The target is a DUF6699 domain-containing protein from the fungal class Tremellomycetes, possibly just one domain of it.

Target sequence: MALVPTGAPRDAAITIGPFKPSRPGYGPVLSYLQAAQLPTPLKIHPLLQLRTWDPKPYAKYLTWNTIEHPMFAAIWVDYDDTETVWIKERGQPATSPIVEELNLGHVETGWSIRVRNRMGITCEDVLFAIYDFFASPLYVDELGEMHPRAVRIMEQQYFEKRRMGFFDLMEGYRKSDALLGATYFDGIHNDPESVERLKVKYNYHSSNLLLLRLGNC

Its binding site spans strands, loops and helices, mixing aromatic and charged side chains. The binder is a 121-residue nanobody.

Starting sequence: QVQLQESGGGLVQPGSSLRLSCAASGFVFRRDMMAWVRQAPGKGPEWVSSISKGGLMTWYATSVKGRFSISRDNPSKTLYLQMNSLRPEDSAVYYCARVVNEPDKFIPFYRGQGTQVTVSS

Modelled complex:
């Protein structure tokens, strides 16, 4: 018999795909070490998962430029080609089982983003962690690691923003500036082969590593 | 290559209407909030109106509220500004812009070349 979450309605308005969130009864929140002992990878919330090229008729996916405040992320429904605000889903657990700590490895830069919530990491926690990380300053040592051509492109984009006369940019570069426009959320995945490859490439030691993909619009 | 191409500007008399269009290419149009920004000679840029990714929500500067209407057609990747009851103070170059949203403001991060609107007797 299909498993039904305790106290949760069964209709599609609450869940996207097989992930079936409910109220705070998703089971215990696992510590970092408990999550590391799981026999299978964490299951990622459908809105956070890396979106496929061929979505099913009722698929919902998150549409979000990571330089915009997370409250303005939107859910796109391919069936009706409609947009809704992501109010119901932002408080749902980011993973199943629920965990209190995650690490996001950005595949293109190797930057690692730590997400923590002792009450269990939500989808909103993930978005804010990404937003805050990329809004933070690009430090001198990080700038020094960039290819000179990339620095020139970043400089051009930076001055174009200032030329528009809206002086809301932080003094100096942000980490998002180093992405050269590849700031759109494509999704998170933890395919074991890909995780292992990036652990070796970037010398990651984290057990709860999820891979963050950002793309061009 | 990302491109925003505005059109529909011109010289009109006070009280007239104009409809501006903005053709977008080189990016996934529906993923961005869009805005119209204008700049009169010798003045800084002025935000006019914004529209959400799906067109569900719209915002207007106080100076244009009730006279201007923003809309978008995501399938054709086109943004519009219907301007009614035009006044001489509406004269400016009008820019189509891609924006990101903070709680209290819209921040452009890309704009087109603009289209001139001149309202005079």
């Amino acid at each position: 018999m299909a498993l039904v979450p305790t106290g949760a309605p069964r209709d599609a308005a609450i869940t996207i795909g097989p992930f079936k969130p409910s109220r705070p009864g998703y089971g215990p929140v696992l510590s970092y070490l408990q999550a590391a002992q799981l026999p299978t990878p964490l299951k990622i919330h459908p809105l956070l998962q890396l979106r496929t090229w061929d979505p099913k008729p009722y698929a919902k996916y998150l549409t979000w430029n990571t330089i915009e405040h997370p409250m303005f992320a939107a859910i796109w429904v391919d069936y009706d080609d409609t947009e809704t605000v992501w109010i119901k889903e932002r408080g749902q657990p980011a993973t199943s089982p629920i965990v209190e700590e995650l690490n996001l490895g950005h595949v293109e830069t190797g930057w690692s983003i730590r997400v923590r919530n002792r009450m269990g990491i939500t989808c909103e926690d993930v978005l804010f962690a990404i937003y805050d990380f990329f809004a933070s300053p690009l430090y001198v040592d990080e700038l020094g690691e960039m290819h000179p051509r990339a620095v020139r492109i970043m400089e051009q984009q930076y001055f174009e923003k200032r030329r528009m006369g809206f002086f809301d940019l932080m003094e100096g570069y942000r980490k998002s500036d180093a992405l050269l426009g590849a700031t759109y959320f494509d999704g998170i995945h933890n395919d074991p082969e890909s995780v292992e490859r990036l652990k070796v490439k970037y010398n990651y030691h984290s057990s709860n590593l999820l891979l963050l993909r950002l793309g061009n619009c | 290559q990302v491109q925003l191409q505005e059109s529909g500007g011109g010289l009109v008399q006070p009280g007239s209407s104009l409809r501006l269009s903005c053709a977008a290419s080189g990016f996934v149009f529906r993923r961005d909030m869009m805005a119209w920004v204008r700049q009169a000679p010798g003045k800084g840029p002025e935000w006019v109106s914004s529209i959400s990714k799906g067109g569900l929500m719209t915002w207007y500067a106080t100076s244009v509220k009730g006279r201007f209407s923003i809309s978008r057609d995501n399938p054709s990747k086109t943004l519009y500004l219907q301007m009614n009851s035009l006044r001489p103070e509406d004269s400016a170059v009008y820019y189509c812009a891609r924006v990101v949203n903070e709680p209290d403001k819209f921040i452009p991060f890309y704009r087109g070349q603009g289209t001139q609107v001149t309202v005079s007797s």

All structures and binding outcomes here are computed, not measured. Numbering runs sequentially along each chain, without an antibody scheme. Each variant mutates the template, meaning the best binder so far, initially the starting sequence.

## Variant 1: S52A

Binder S52, in CDR2, only grazes target E83. Predicted engagement of the target wanes with S52A, and no reliable binding pose emerges. The hydroxyl may matter, but so faint a contact explains little.

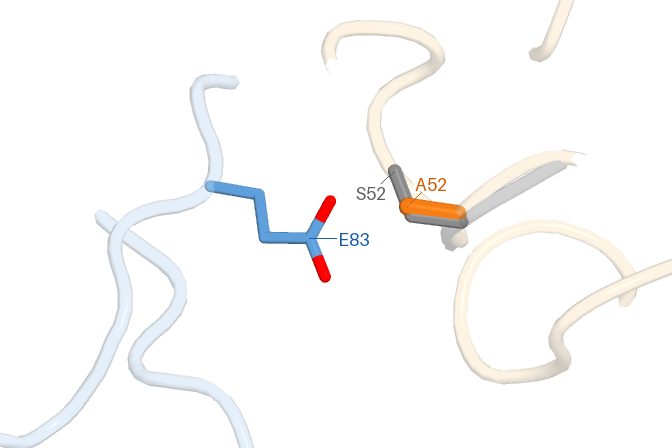
S52A overlaid on the template's pose near target E83, with the old side chain gray, the new one orange and target residues blue. Here and below, any dashes link polar atoms that lie close in one sampled model; the discussion ignores those that don't recur across predictions.

## Variant 2: K105L

In CDR3, K105 rests against target D168 and forms a salt bridge with it. In the model, K105L looks like a worse binder than the template. Its placement is uncertain, plausibly because leucine cannot pair with the carboxylate.

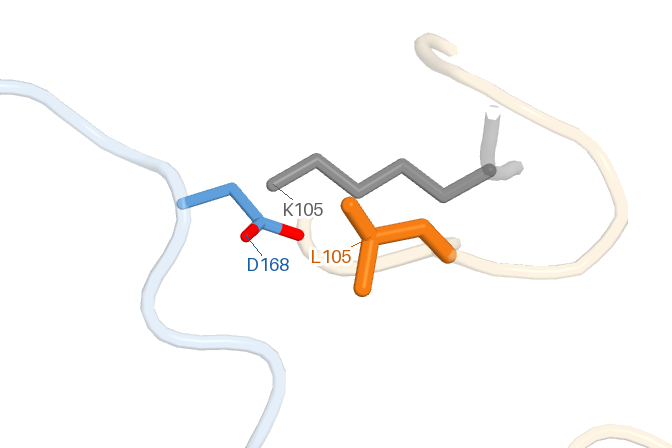
K105L overlaid on the template's pose beside target D168.

## Variant 3: K53I

K53 of CDR2 makes a salt bridge with target E68 and a hydrogen bond to the target backbone at F72. With K53I, the nanobody is predicted to bind more loosely, in no dependable orientation. Isoleucine's hydrocarbon side chain can make neither interaction, which probably explains the drop.

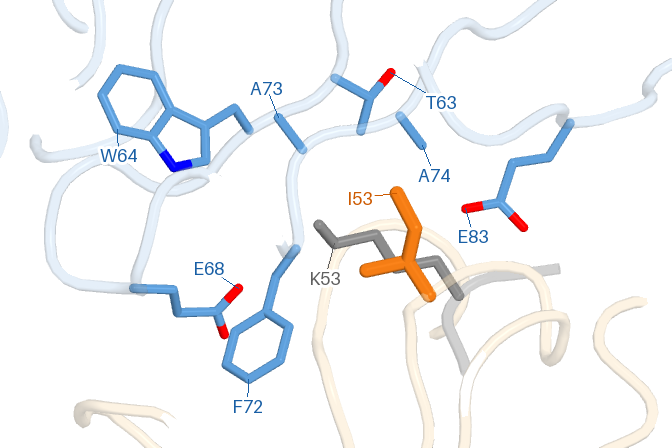
K53I among target T63, E68, F72 and E83.

## Variant 4: G54Q

Next along CDR2, G54 hydrogen-bonds to target E83 through its backbone. The G54Q variant is modelled as a worse binder than the template and cannot be placed reliably. Glycine may permit a backbone shape, or a close approach, that glutamine hinders.

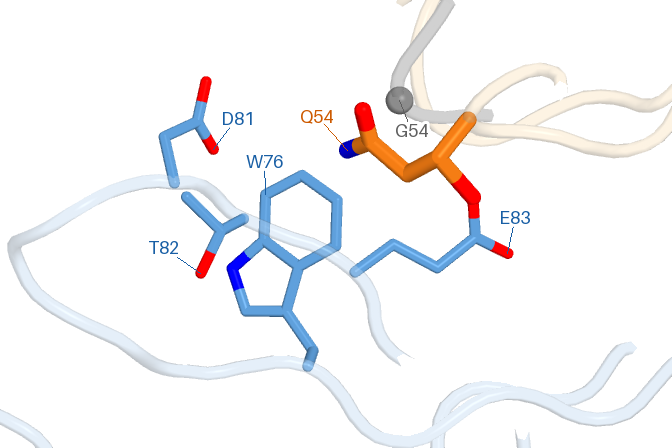
G54Q near target W76, D81 and E83.

## Variant 5: D32S

D32, in CDR1, lies against target Y184 and hydrogen-bonds to it. D32S leaves the nanobody a weaker predicted binder with an unresolved pose. Serine can also form hydrogen bonds, but it is shorter and uncharged, so it may hold the tyrosine less well.

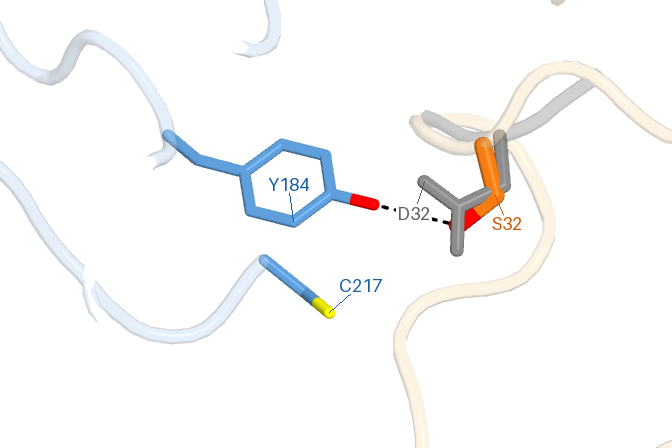
D32S beside target Y184 and C217.

## Variant 6: S52N/K53Y

Two CDR2 residues change together: S52, which brushes target E83, and K53, which bonds to target E68 and F72. Computed engagement weakens, and no trustworthy complex results. Losing the lysine's charge is a plausible cause, though the mutations' effects cannot be separated.

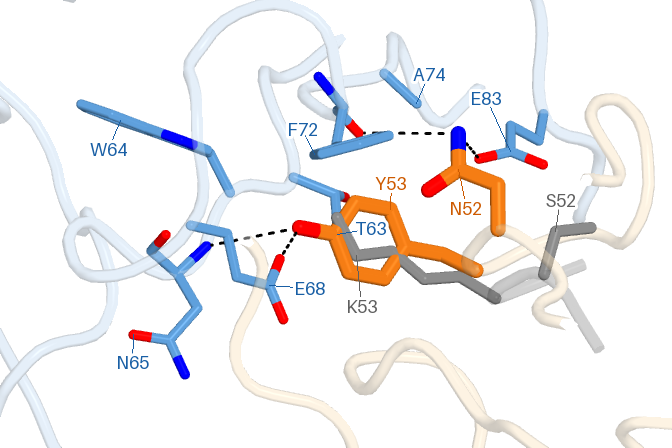
S52N/K53Y with target T63, E68, F72 and E83.

## Variant 7: R30K

R30 of CDR1 contacts target W76, hydrogen-bonds to target Y61 and sits near the like-charged target R51. In the prediction, R30K looks like neither a better nor a worse binder, so the template stays.

Lysine keeps the W76 contact and exchanges the hydrogen bond for salt bridges to target D78 and D81. Binder K53 also gains a hydrogen bond to the target backbone at T63. Gains and losses appear to cancel.

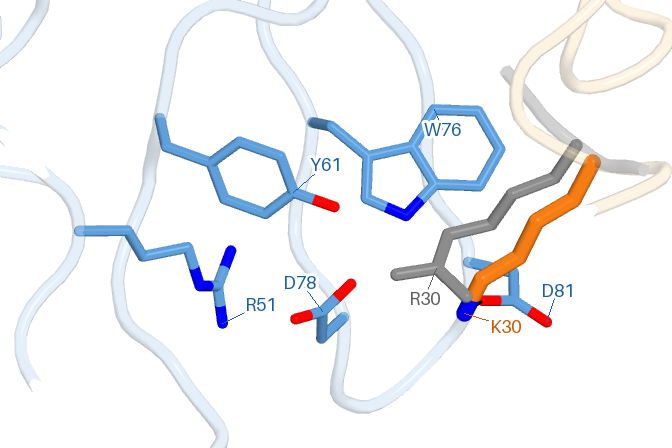
R30K among target R51, Y61, W76, D78 and D81.

## Variant 8: G55R/V100N

G55 in CDR2 scarcely reaches target E83, while V100 in CDR3 nestles against target I67 and E68. The double mutant is expected to bind more loosely than the template, and its pose is uncertain. Arginine may crowd CDR2, or polar asparagine may suit I67 poorly; either could be responsible.

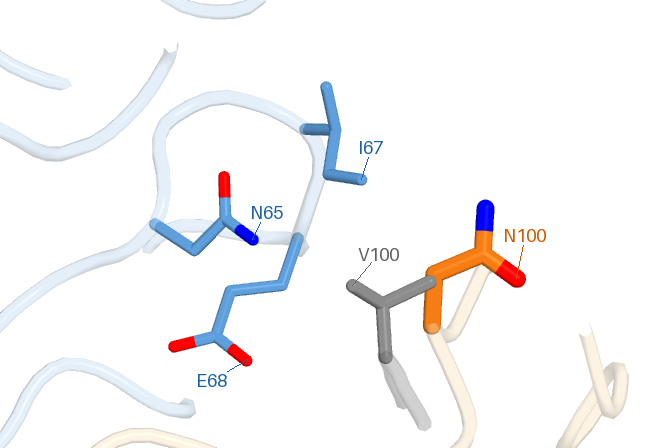
The V100N mutation beside target N65, I67 and E68.

## Variant 9: P108Y

P108 in CDR3 leans on target F166. The P108Y variant is computed to be a worse binder than the template, with no convincing placement. Proline restrains the backbone and fits compactly against aromatic rings, and bulky tyrosine may sacrifice both advantages.

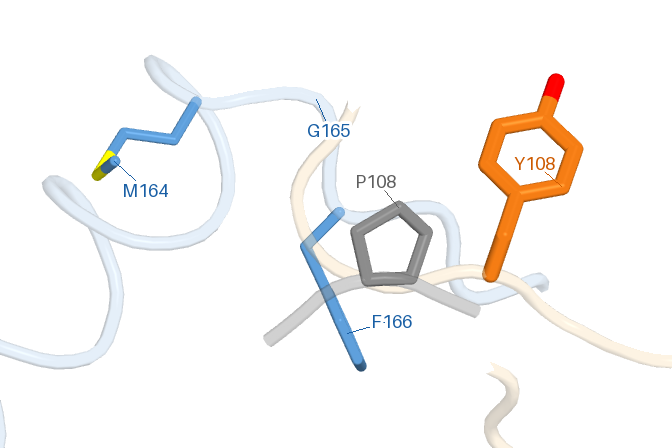
P108Y near target M164, G165 and F166.

## Variant 10: N101K

N101 of CDR3 touches target F72 and shares a backbone-to-backbone hydrogen bond with target H69. N101K leaves the nanobody a far stronger predicted binder, and this variant becomes the template.

Lysine keeps both contacts, and binder K53 gains a hydrogen bond to the target backbone at T63. That bond also appears with R30K, without benefit, so the contacts do not explain the large gain. Added positive charge in the region of target E68 is one possibility.

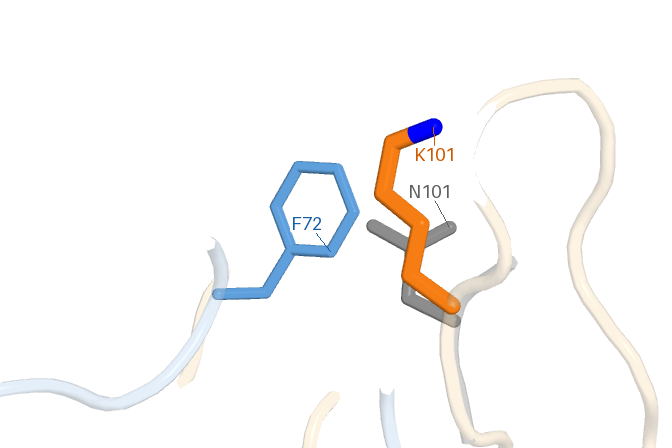
N101K against target F72.

## Variant 11: R31S

In CDR1, R31 contacts target T63, Y184 and C217, hydrogen-bonds to the backbone of target F185 and forms a salt bridge with target D186. Predicted engagement falls sharply with R31S, leaving no credible pose. Serine probably lacks the reach and charge to maintain this network.

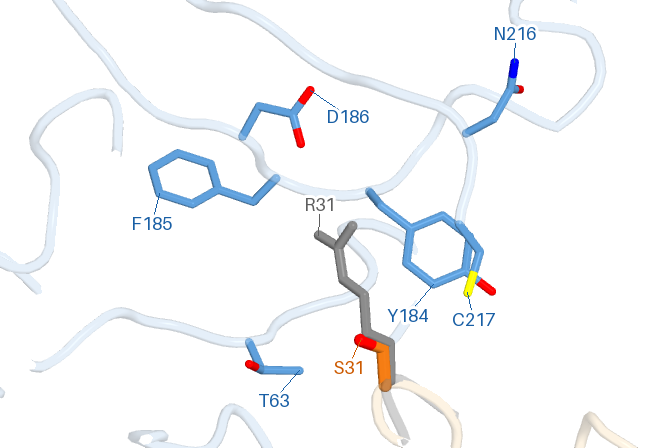
R31S overlaid on the template's pose near target T63, Y184, F185, D186 and C217.

## Variant 12: R30K/E102G

In this template, binder R30 touches target W76, hydrogen-bonds to target Y61 and pairs with target D78. E102 in CDR3 hydrogen-bonds to target Y131. R30K/E102G looks like a better binder in the model, and both mutations join N101K in the template.

K30 retains the W76 contact and bridges to target D78 and D81, while G102 skims target H69 and F72. Binder L56 gains a backbone hydrogen bond to target E83. Since R30K alone is neutral on the earlier template, removing a negative charge or freeing CDR3 may help, but E102G is not tested by itself.

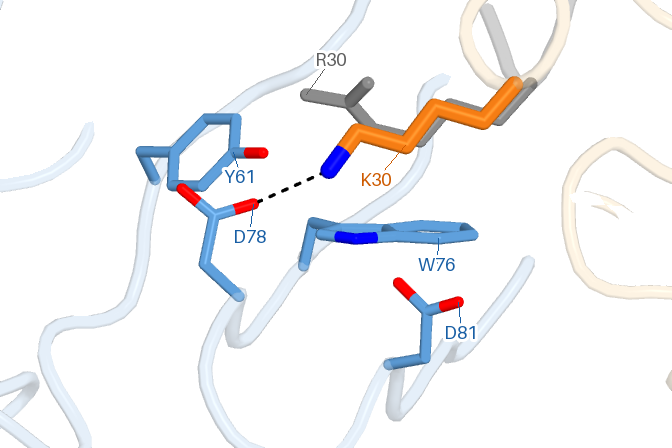
The R30K mutation among target Y61, W76, D78 and D81.

## Variant 13: K53N

Binder K53 still pairs with target E68 and hydrogen-bonds to the backbone of target F72. With K53N, the nanobody is predicted to bind far more loosely, and its position becomes unclear. Asparagine is polar but short and neutral, which suggests that polarity alone is insufficient here.

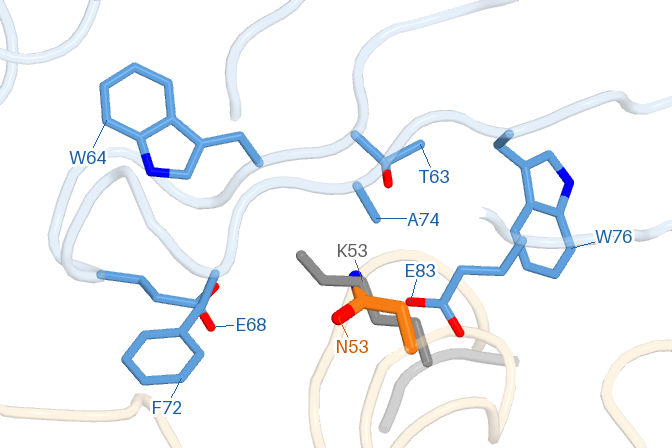
K53N near target T63, E68, F72 and E83.

## Variant 14: V100F

Binder V100 sits against target I67 and E68. The V100F variant is modelled as a far worse binder than the template.

Phenylalanine touches the same two residues. Elsewhere, binder M33 gains contact with target F72, and binder K30 loses its salt bridge to target D78. The large ring may shift the nanobody, though these changes hardly account for so steep a decline.

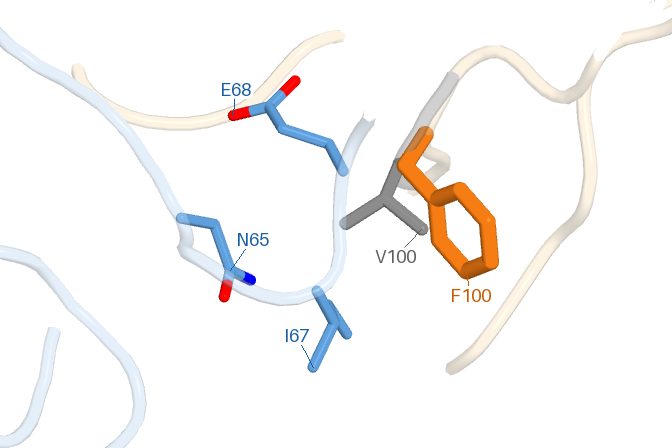
V100F beside target N65, I67 and E68.

## Variant 15: K53S

Serine now replaces binder K53, the partner of target E68 and of the target backbone at F72. K53S leaves a much weaker predicted binder with no reliable pose. As with isoleucine, tyrosine and asparagine, the likely problem is the absence of a far-reaching positive charge.

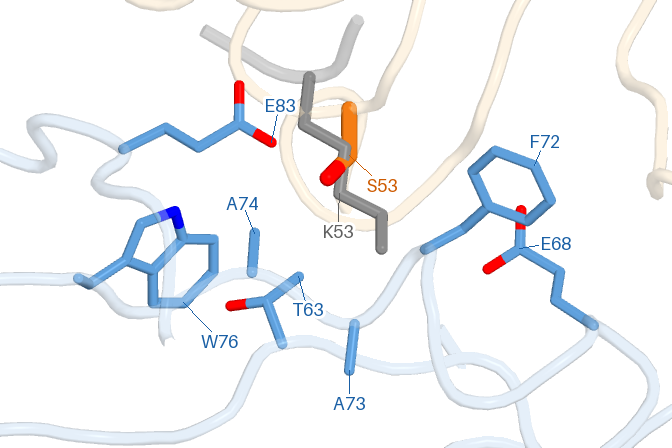
K53S among target T63, E68, F72 and E83.

## Variant 16: F109I

F109 in CDR3 makes only glancing contact with target N65 and Y184. Predicted engagement intensifies with F109I, which enters the template. Isoleucine keeps those light contacts and also brushes target I67 and M164. A smaller, branched side chain may fit this partly hydrophobic spot better, although such faint contacts are thin evidence.

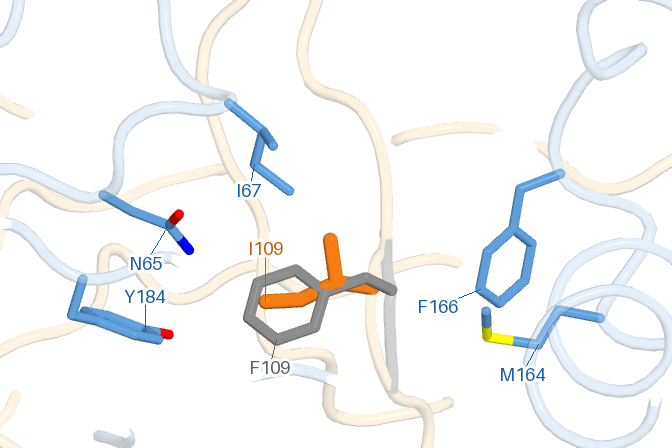
F109I among target N65, I67, M164, F166 and Y184.

## What the predictions favor

The best design overall is R30K/N101K/E102G/F109I. It is predicted to bind far better than the starting nanobody, with a confidently modelled interface.

Final sequence: QVQLQESGGGLVQPGSSLRLSCAASGFVFKRDMMAWVRQAPGKGPEWVSSISKGGLMTWYATSVKGRFSISRDNPSKTLYLQMNSLRPEDSAVYYCARVVKGPDKFIPIYRGQGTQVTVSS

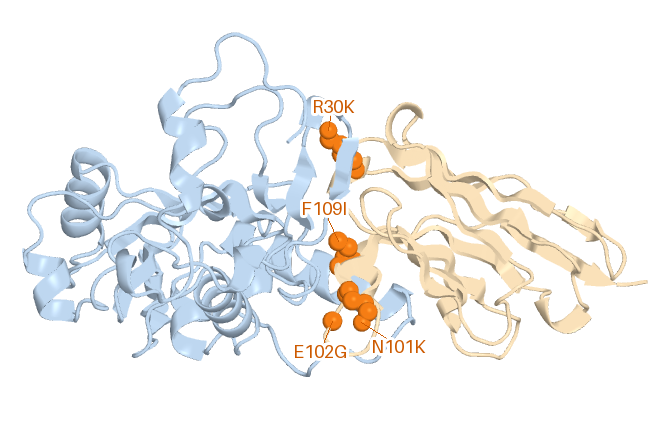
The final complex, with the target pale blue, the binder pale orange and side chains that differ from the start as orange spheres.

The predictions favor long, positive binder side chains facing the target's acids: R31 toward D186, K53 toward E68, and lysine or arginine at 30 near D78 and D81. They also prefer lysine to asparagine at binder position 101, and to leucine at 105, although the K105 salt bridge is absent from the final model.

Around these charges, they favor binder D32 against target Y184, and small S52 and G54 beside target E83. In CDR3, compact side chains suit the target's hydrophobic surface: binder V100 meets target I67, while binder P108 and I109 lie by target M164. Binder G102 is favored together with K30.

The mutations to avoid are those that strip charge and reach from binder positions 31 and 53, disturb D32 or the small CDR2 residues, or put bulky aromatic rings at 100 or 108.